The target is a rhodanese-related sulfurtransferase from Propionibacteriaceae.

Target sequence: MVPMGLRDRLINKMTPEGGISVDEALALMAKGSVMCDVRGLNEYEAGHVPGSRLVDVKALAENVMDAVYEGDPFAEPDKPILLICDTGLRSGHAVKLVEAQGMKAEFVHGGLIAWKEAGQFLLPGPPRTKR

Starting minibinder sequence: SKEEIIKAEEAVEEEIRILEEFMRILREDKRRGLEKSEKEAAYERAMLRELKGLSEFYEEILKKLRAARRRA

This is the structural model for those sequences.
């Protein structure tokens, strides 16, 4: 049996503060923000936000421009990079990695669980940028 | 700078311990699934995947820190 006070403290540490709503994320995507999925390849292939890019968190830690934009000449780095995972935990940490490099980022509060609860679709399949 | 690396190692080790404790708590709650809705159970499965992914990331960072300390 887990003591109630200890469980509550640990759950609060697991739930990242902040983030943006699904509606806010959709509005930013409509304005050109890139949605980055920071989960694993198998998770992405099982279902991901349409148009999102699979981005390795280790690559983000090394160089955000390379990891997110991959040399895209039409990149708009002034717009916030959007980050998503299943619950917001991994993406909340990923925001800090982006901000440490001087760039803007937001994560989706509640992740893909919230995305689906808001009535949004997921697409299966591999990342579009690699062969 | 060896001293800074040791402090970073200790911080990462503590984060890993905390993540492992979260996973133990969620696994205990999962075994008691009769107390939870399907929605809550799905959230806990997703959170376990999240915690494992983050722990693996920190293990990789710890590995790099240990290598750097040996060179300092």
């Amino acid at each position: 049996m887990v003591p109630m006070g200890l469980r509550d403290r640990l759950i609060n540490k697991m739930t990242p503060e902040g983030g943006i709503s699904v509606d806010e994320a959709l509005a930013l995507m409509a304005k050109g923000s890139v949605m980055c999925d920071v989960r694993g390849l198998n998770e992405y292939e099982a279902g991901h936000v349409p148009g999102s890019r699979l981005v390795d968190v280790k690559a983000l830690a090394e160089n955000v421009m390379d990891a997110v934009y991959e040399g895209d000449p039409f990149a708009e780095p002034d717009k916030p990079i959007l980050l998503i995972c299943d619950t917001g935990l991994r993406s909340g940490h990923a925001v800090k990695l982006v901000e440490a490099q001087g760039m803007k980022a937001e994560f989706v509060h509640g992740g893909l669980i919230a995305w689906k609860e808001a009535g949004q679709f997921l697409l299966p399949g591999p990342p579009r940028t690699k062969r | 700078s060896k001293e800074e690396i040791i402090k970073a190692e200790e911080a990462v080790e503590e984060e890993i311990r905390i993540l492992e404790e979260f996973m133990r708590i969620l696994r205990e709650d999962k075994r008691r699934g009769l107390e939870k809705s399907e929605k809550e159970a799905a959230y806990e499965r997703a959170m376990l995947r999240e915690l494992k992914g983050l722990s693996e990331f920190y293990e990789e960072i710890l590995k790099k820190l240990r290598a750097a300390r040996r060179r300092a």

All structures and effects on binding described here are computed estimates, and none has been tested experimentally.

## Round 1: R49Y

The R49Y mutant should bind the target less avidly than the starting design, which remains the parent, meaning the best design so far. R49, on the binder's second helix, forms salt bridges with target E43 and D86. Tyrosine has no positive charge to offer these acids, which probably explains the loss, although the variant cannot be placed reliably on the target.

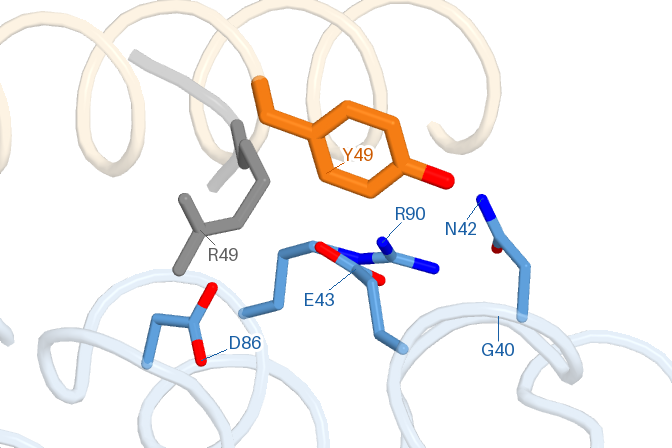
R49Y beside target E43, D86 and R90, with the old side chain in gray, the new one in orange and target residues in blue. Each close-up shows one of several predicted models, with close polar atoms joined by dashes; some don't hold up in repeat predictions, and the text doesn't count them.

## Round 2: F57N

F57N is predicted to be unfavorable for binding and is not kept. Farther along the second helix, the parent's F57 rests against target V57, K58 and L97. The variant has no dependable modeled arrangement, but a small polar amide is likely a poor replacement for a ring covering aliphatic side chains.

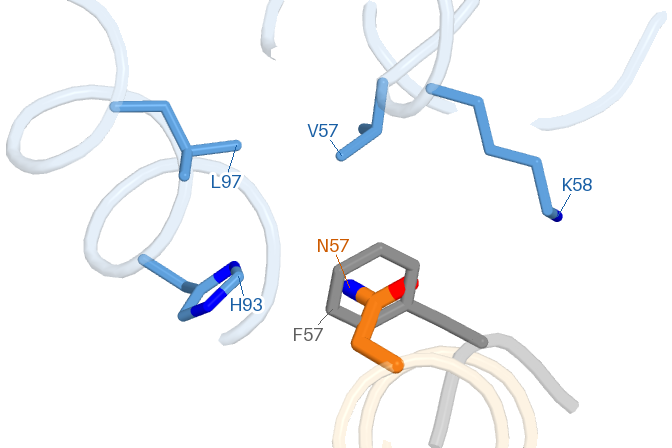
F57N with target V57, K58, H93 and L97.

## Round 3: E21L

Predicted binding after E21L remains comparable, so the parent stays. E21, on the binder's first helix, lies against target L10, whereas leucine only grazes it. The added hydrophobic group apparently buries too little surface to matter. Elsewhere, binder E50 gains a hydrogen bond to the backbone of target T87.

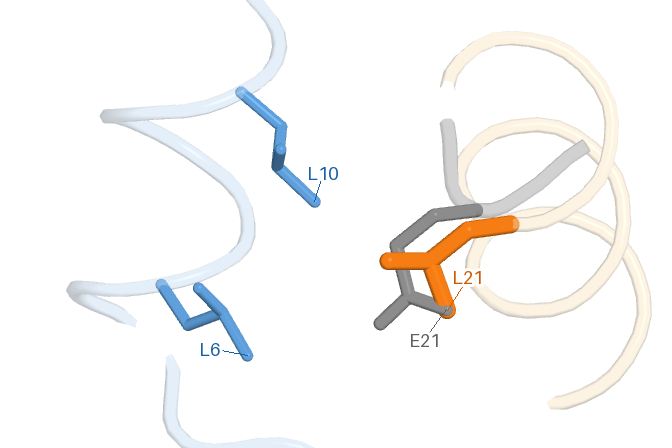
E21L near target L6 and L10.

## Round 4: E50Y

Next to the parent, the E50Y variant is expected to bind the target worse, and it is set aside. From the second helix, E50 reaches target loop residues C85, D86 and T87 and the adjoining L89 and R90. It hydrogen-bonds to T87 and the backbone of D86 and R90, and forms a salt bridge with R90. A bulky neutral ring probably cannot reproduce this network, and modeling yields no trustworthy complex.

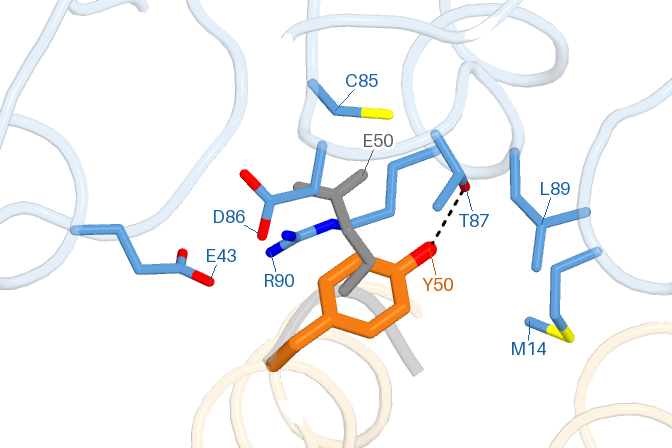
E50Y among target C85, D86, T87, L89 and R90.

## Round 5: E50D

The bottom line on E50D is improved predicted binding, and this variant becomes the parent. Aspartate keeps the salt bridge with target R90 and the hydrogen bonds to T87 and the D86 backbone, while trading the backbone bond at R90 for one at T87. Binder A46 also gains contact with target I113. The shorter acid may seat more comfortably against the loop, even though the like charge of target D86 remains close.

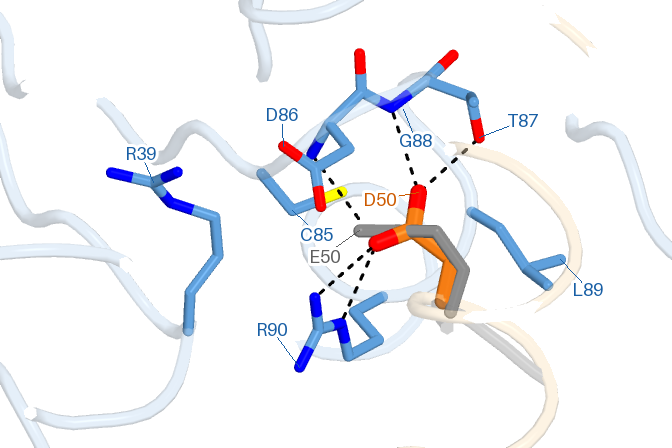
E50D with the target segment from C85 to R90.

## Round 6: G53I

In the G53I variant, modeled recognition of the target is far poorer, so glycine stays. G53 sits about a helical turn from binder D50 and only brushes target R90. The variant's placement is uncertain, but a plausible reading is that a branched side chain has no room where the helix passes so near the target.

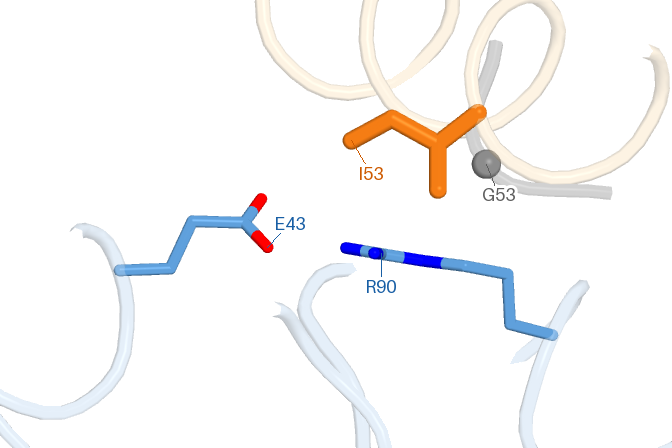
G53I beside target E43 and R90.

## Round 7: D29E

The D29E mutant should bind the target about as well as the parent does, and it is not adopted in this round. Either acid at this first-helix position contacts target R7 and forms a salt bridge with it. A flexible arginine can presumably accommodate both lengths, and the small packing shifts along the binder's second helix bring no evident net change.

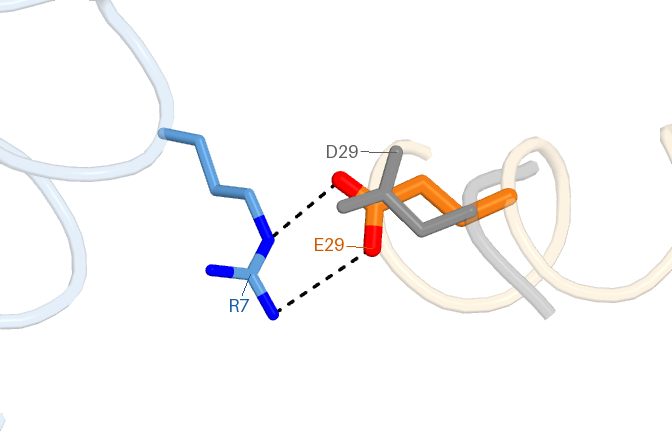
D29E next to target R7.

## Round 8: R49Q

R49Q is computed to be unfavorable for binding, and arginine is retained. The salt bridges to target E43 and D86 give way to glancing contact with those residues and R90, and binder M47 loses its contact with target L89. Glutamine is long and polar but neutral, so this result, like R49Y, suggests that the position needs a positive charge.

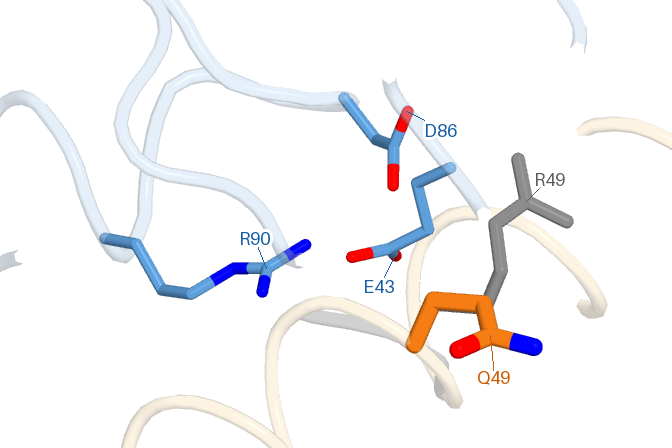
R49Q with target E43, D86 and R90.

## Round 9: F22V

Predicted binding improves after F22V, which is carried forward. On the first helix, F22 touches target L10, I11 and M14, and valine keeps L10 and I11. Binder L26, M47 and F57 gain contact with target R7, I11 and L97, respectively, while binder Y43 loses target T87. The smaller hydrophobic side chain may let its neighbors settle closer to the target.

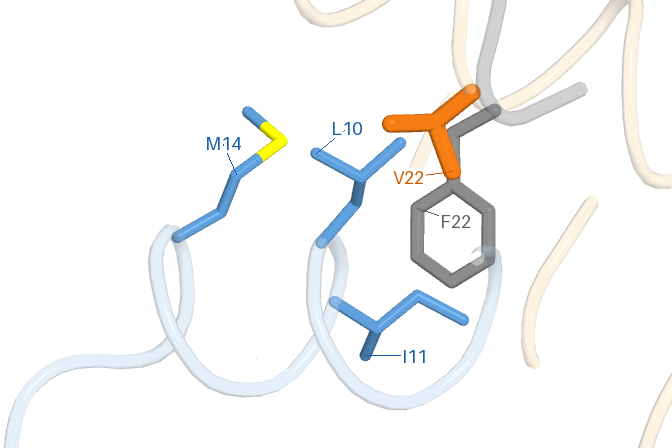
F22V against target L10, I11 and M14.

## Round 10: D50E and K64F

Compared with the parent, the variant carrying D50E and K64F is predicted to bind far worse, and neither substitution is kept. E50 still engages the target loop and R90, with altered backbone hydrogen bonds. Late in the second helix, K64 loses its salt bridge with target E62, and phenylalanine finds no lasting partner. The bridge from binder E44 to target R7 also disappears. D50E reverses a favorable substitution and probably contributes, but the two effects cannot be separated here.

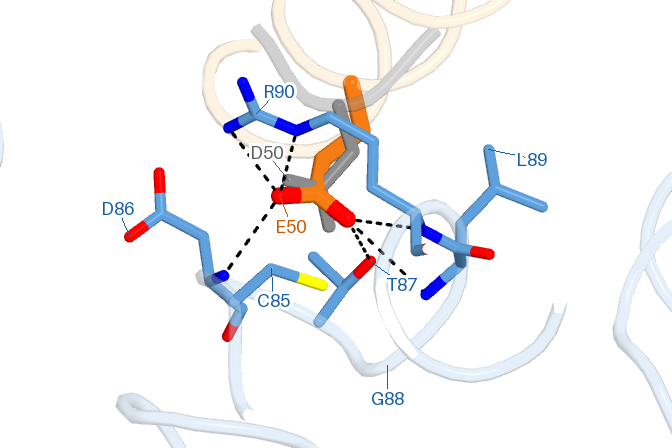
D50E with the target segment from C85 to R90.

## Round 11: D50A

For D50A, the prediction is much poorer binding, and the parent stands. Alanine removes the carboxylate that hydrogen-bonds to target D86 and T87 and pairs with R90, and no convincing bound arrangement emerges. The advantage of aspartate over glutamate therefore seems to require the acid group as well as the smaller size.

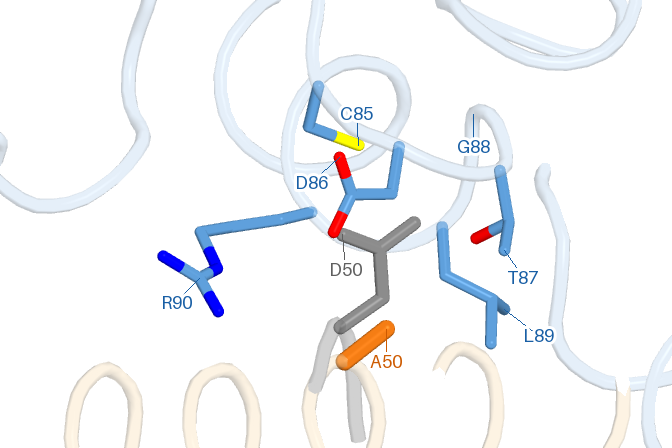
D50A beside target C85, D86, T87, G88, L89 and R90.

## Round 12: R49H

In the R49H variant, recognition of the target is expected to be poorer, so R49 stays. Histidine only skims target E43, D86 and R90 and forms neither of arginine's salt bridges. Being shorter and mostly uncharged at neutral pH, it probably lacks both the reach and the charge for this acidic patch.

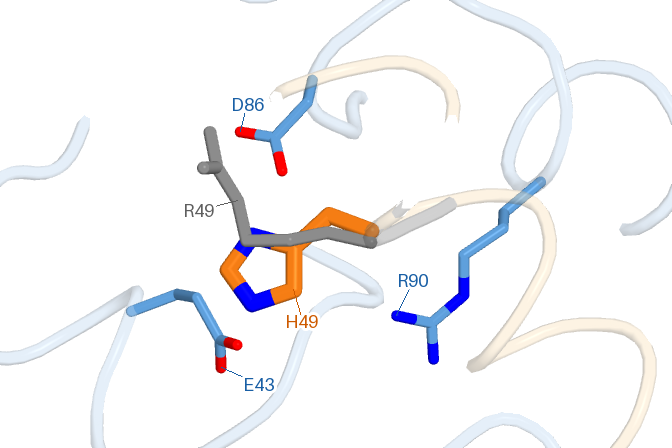
R49H with target E43, D86 and R90.

## Round 13: L54F

The L54F mutant should bind the target far less avidly than the parent and is dropped. L54, on the second helix, nestles against target L89 and H93. Phenylalanine is also hydrophobic, so its larger, rigid ring is the likely problem. The modeled complex is too uncertain to identify a particular clash.

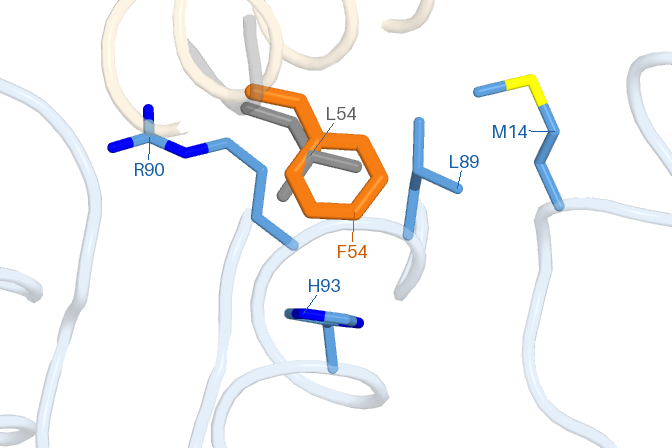
L54F among target M14, L89, R90 and H93.

## Round 14: I18D and D29E

Together, I18D and D29E are predicted to be favorable for binding, and both first-helix substitutions enter the parent. Where I18 touches target M14, D18 lies against L10 and forms a salt bridge with K13. Binder E14 also pairs with that lysine, and binder E29 preserves the bridge to target R7. Since D29E alone is neutral on an earlier parent, the new charge pairing around K13 is the likelier cause, though I18D is not tested by itself.

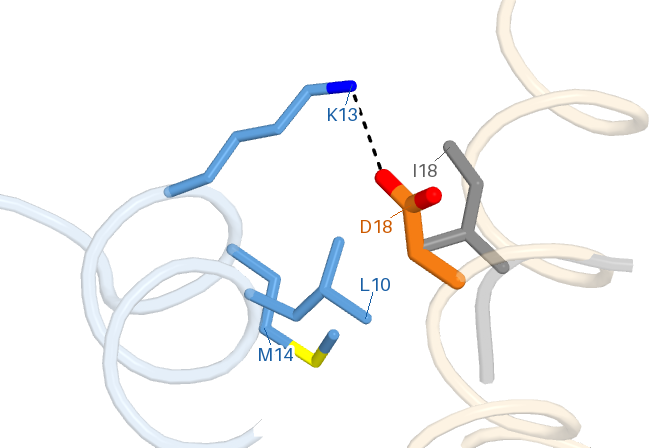
I18D near target L10, K13 and M14.

## Round 15: G53D

Modeled binding deteriorates sharply after G53D, and glycine is kept. Aspartate gains a salt bridge with target R90 but comes near the like charge of target E43. Binder D50 loses its hydrogen bond to the target D86 backbone, binder R49 fits less closely against E43, and binder K64 loses its bridge to target E62. Taken with G53I, this suggests that added bulk here disturbs the neighboring interactions by more than a new salt bridge can repay.

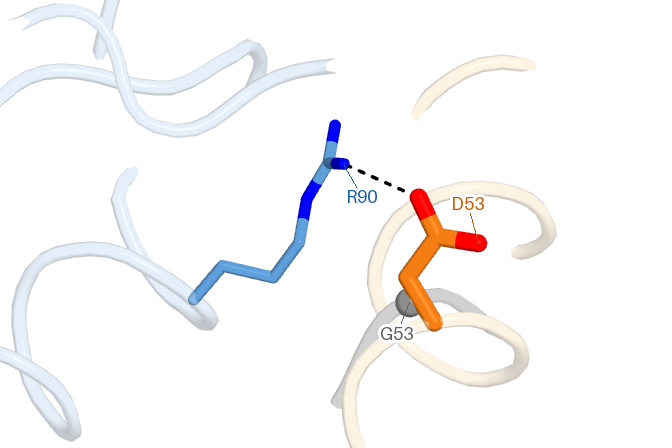
G53D next to target R90.

## Round 16: E15L

The E15L variant is expected to bind the target better than the parent, and it takes over that role. E15, on the first helix, pairs with target K13 in the starting design, but in the parent it only grazes target M14 and H93. Leucine touches the same residues just as lightly, while binder L54 gains contact with target R90. A nonpolar side chain may suit these surroundings better, but the contacts do not clearly explain the gain.

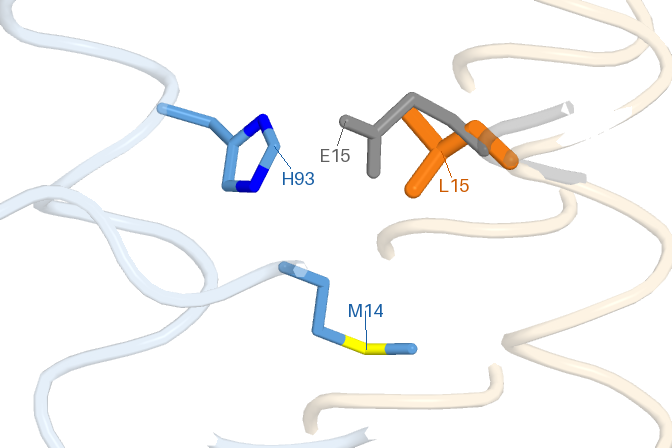
E15L near target M14 and H93.

## Round 17: L51A

The verdict on L51A is that predicted binding is essentially unaffected, and the parent keeps leucine. L51, on the second helix, leans on target L89, which alanine scarcely reaches. Binder L15 gains contact with target M14 and H93, and binder D18 with M14, which may make up for the lost packing.

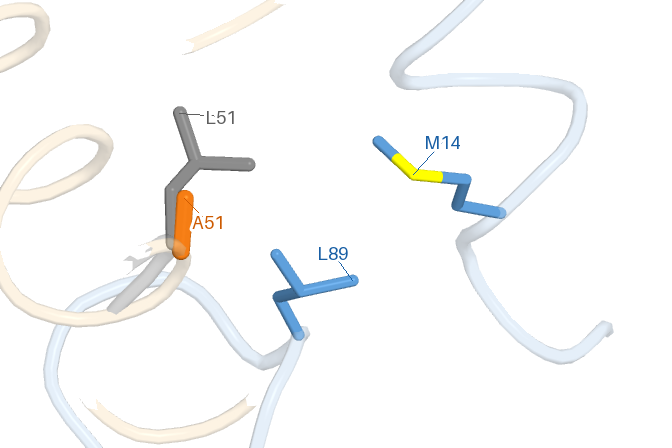
L51A with target M14 and L89.

## Round 18: D50Y

In the D50Y variant, computed recognition of the target is far poorer, and aspartate remains. The parent's D50 fits against target C85, D86, L89 and R90 and hydrogen-bonds to D86 and T87. As in round 4, tyrosine gives no reliable complex, probably because the ring neither fits the site nor replaces the carboxylate's bonds.

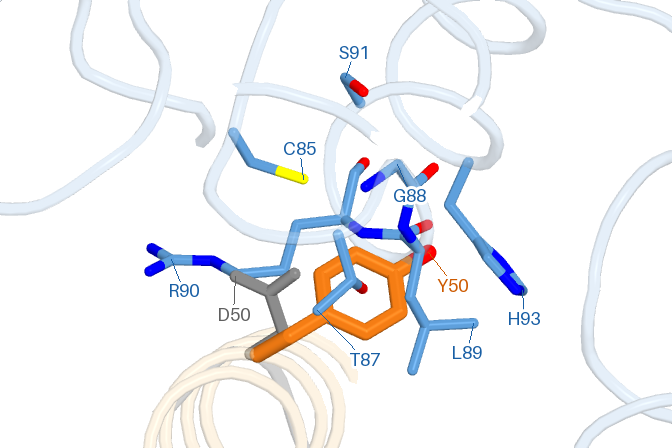
D50Y, with the variant laid onto the parent's pose, near target C85, T87, G88, L89 and R90.

## Round 19: V22L and A46K

The mutant combining V22L and A46K should bind the target far less avidly than the parent, and neither substitution is carried forward. On the first helix, L22 keeps target L10 and I11 and adds R7. On the second, K46 keeps target D86 and adds I113, but approaches the like charge of target K116. Repulsion at position 46 or renewed bulk at position 22 could outweigh the added contacts, and neither is tested alone.

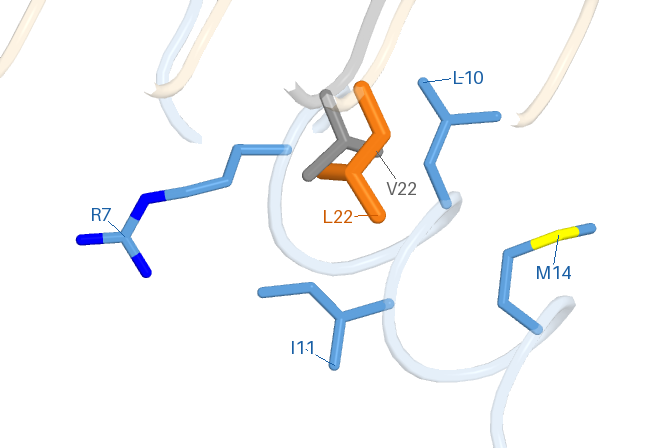
V22L against target R7, L10, I11 and M14.

## The final design

The best design in the series is the round 16 variant, which carries E15L, I18D, F22V, D29E and E50D. It is predicted to bind far better than the starting design, and its interface is modeled with confidence.

Final sequence: SKEEIIKAEEAVEELIRDLEEVMRILREEKRRGLEKSEKEAAYERAMLRDLKGLSEFYEEILKKLRAARRRA

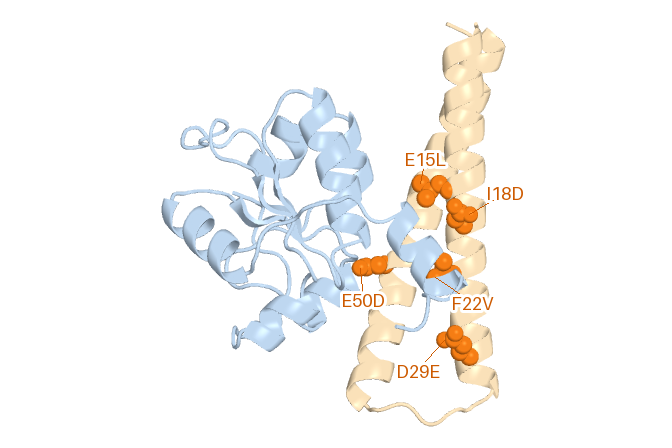
The whole final complex, with the target in pale blue, the binder in pale orange and the side chains that differ from the start as orange spheres.

## What this target wants from a binder

The predictions favor a second helix that fits closely against the target segment from C85 to R90. Binder position 50 does best with aspartate, which hydrogen-bonds to the loop, ahead of glutamate and well ahead of alanine or tyrosine. Position 49 favors arginine, paired with target E43 and D86, over every neutral replacement tried. Glycine suits position 53, leucine at 54 fits against target L89 and H93, and phenylalanine at 57 covers the patch around target V57 and L97.

On the first helix, the favored combination is leucine at 15, aspartate at 18 facing target K13, and a compact valine at 22 against target L10 and I11. Either acid at 29 can pair with target R7. Binder positions 21 and 51 appear more forgiving, tolerating leucine and alanine, respectively.

The models argue against large rings at binder positions 22, 50 and 54, added bulk at 53, a small polar residue at 57, and loss of charge at 49 or 50. Lysine at 46 and phenylalanine at 64 also warrant caution, although each appears only alongside another substitution.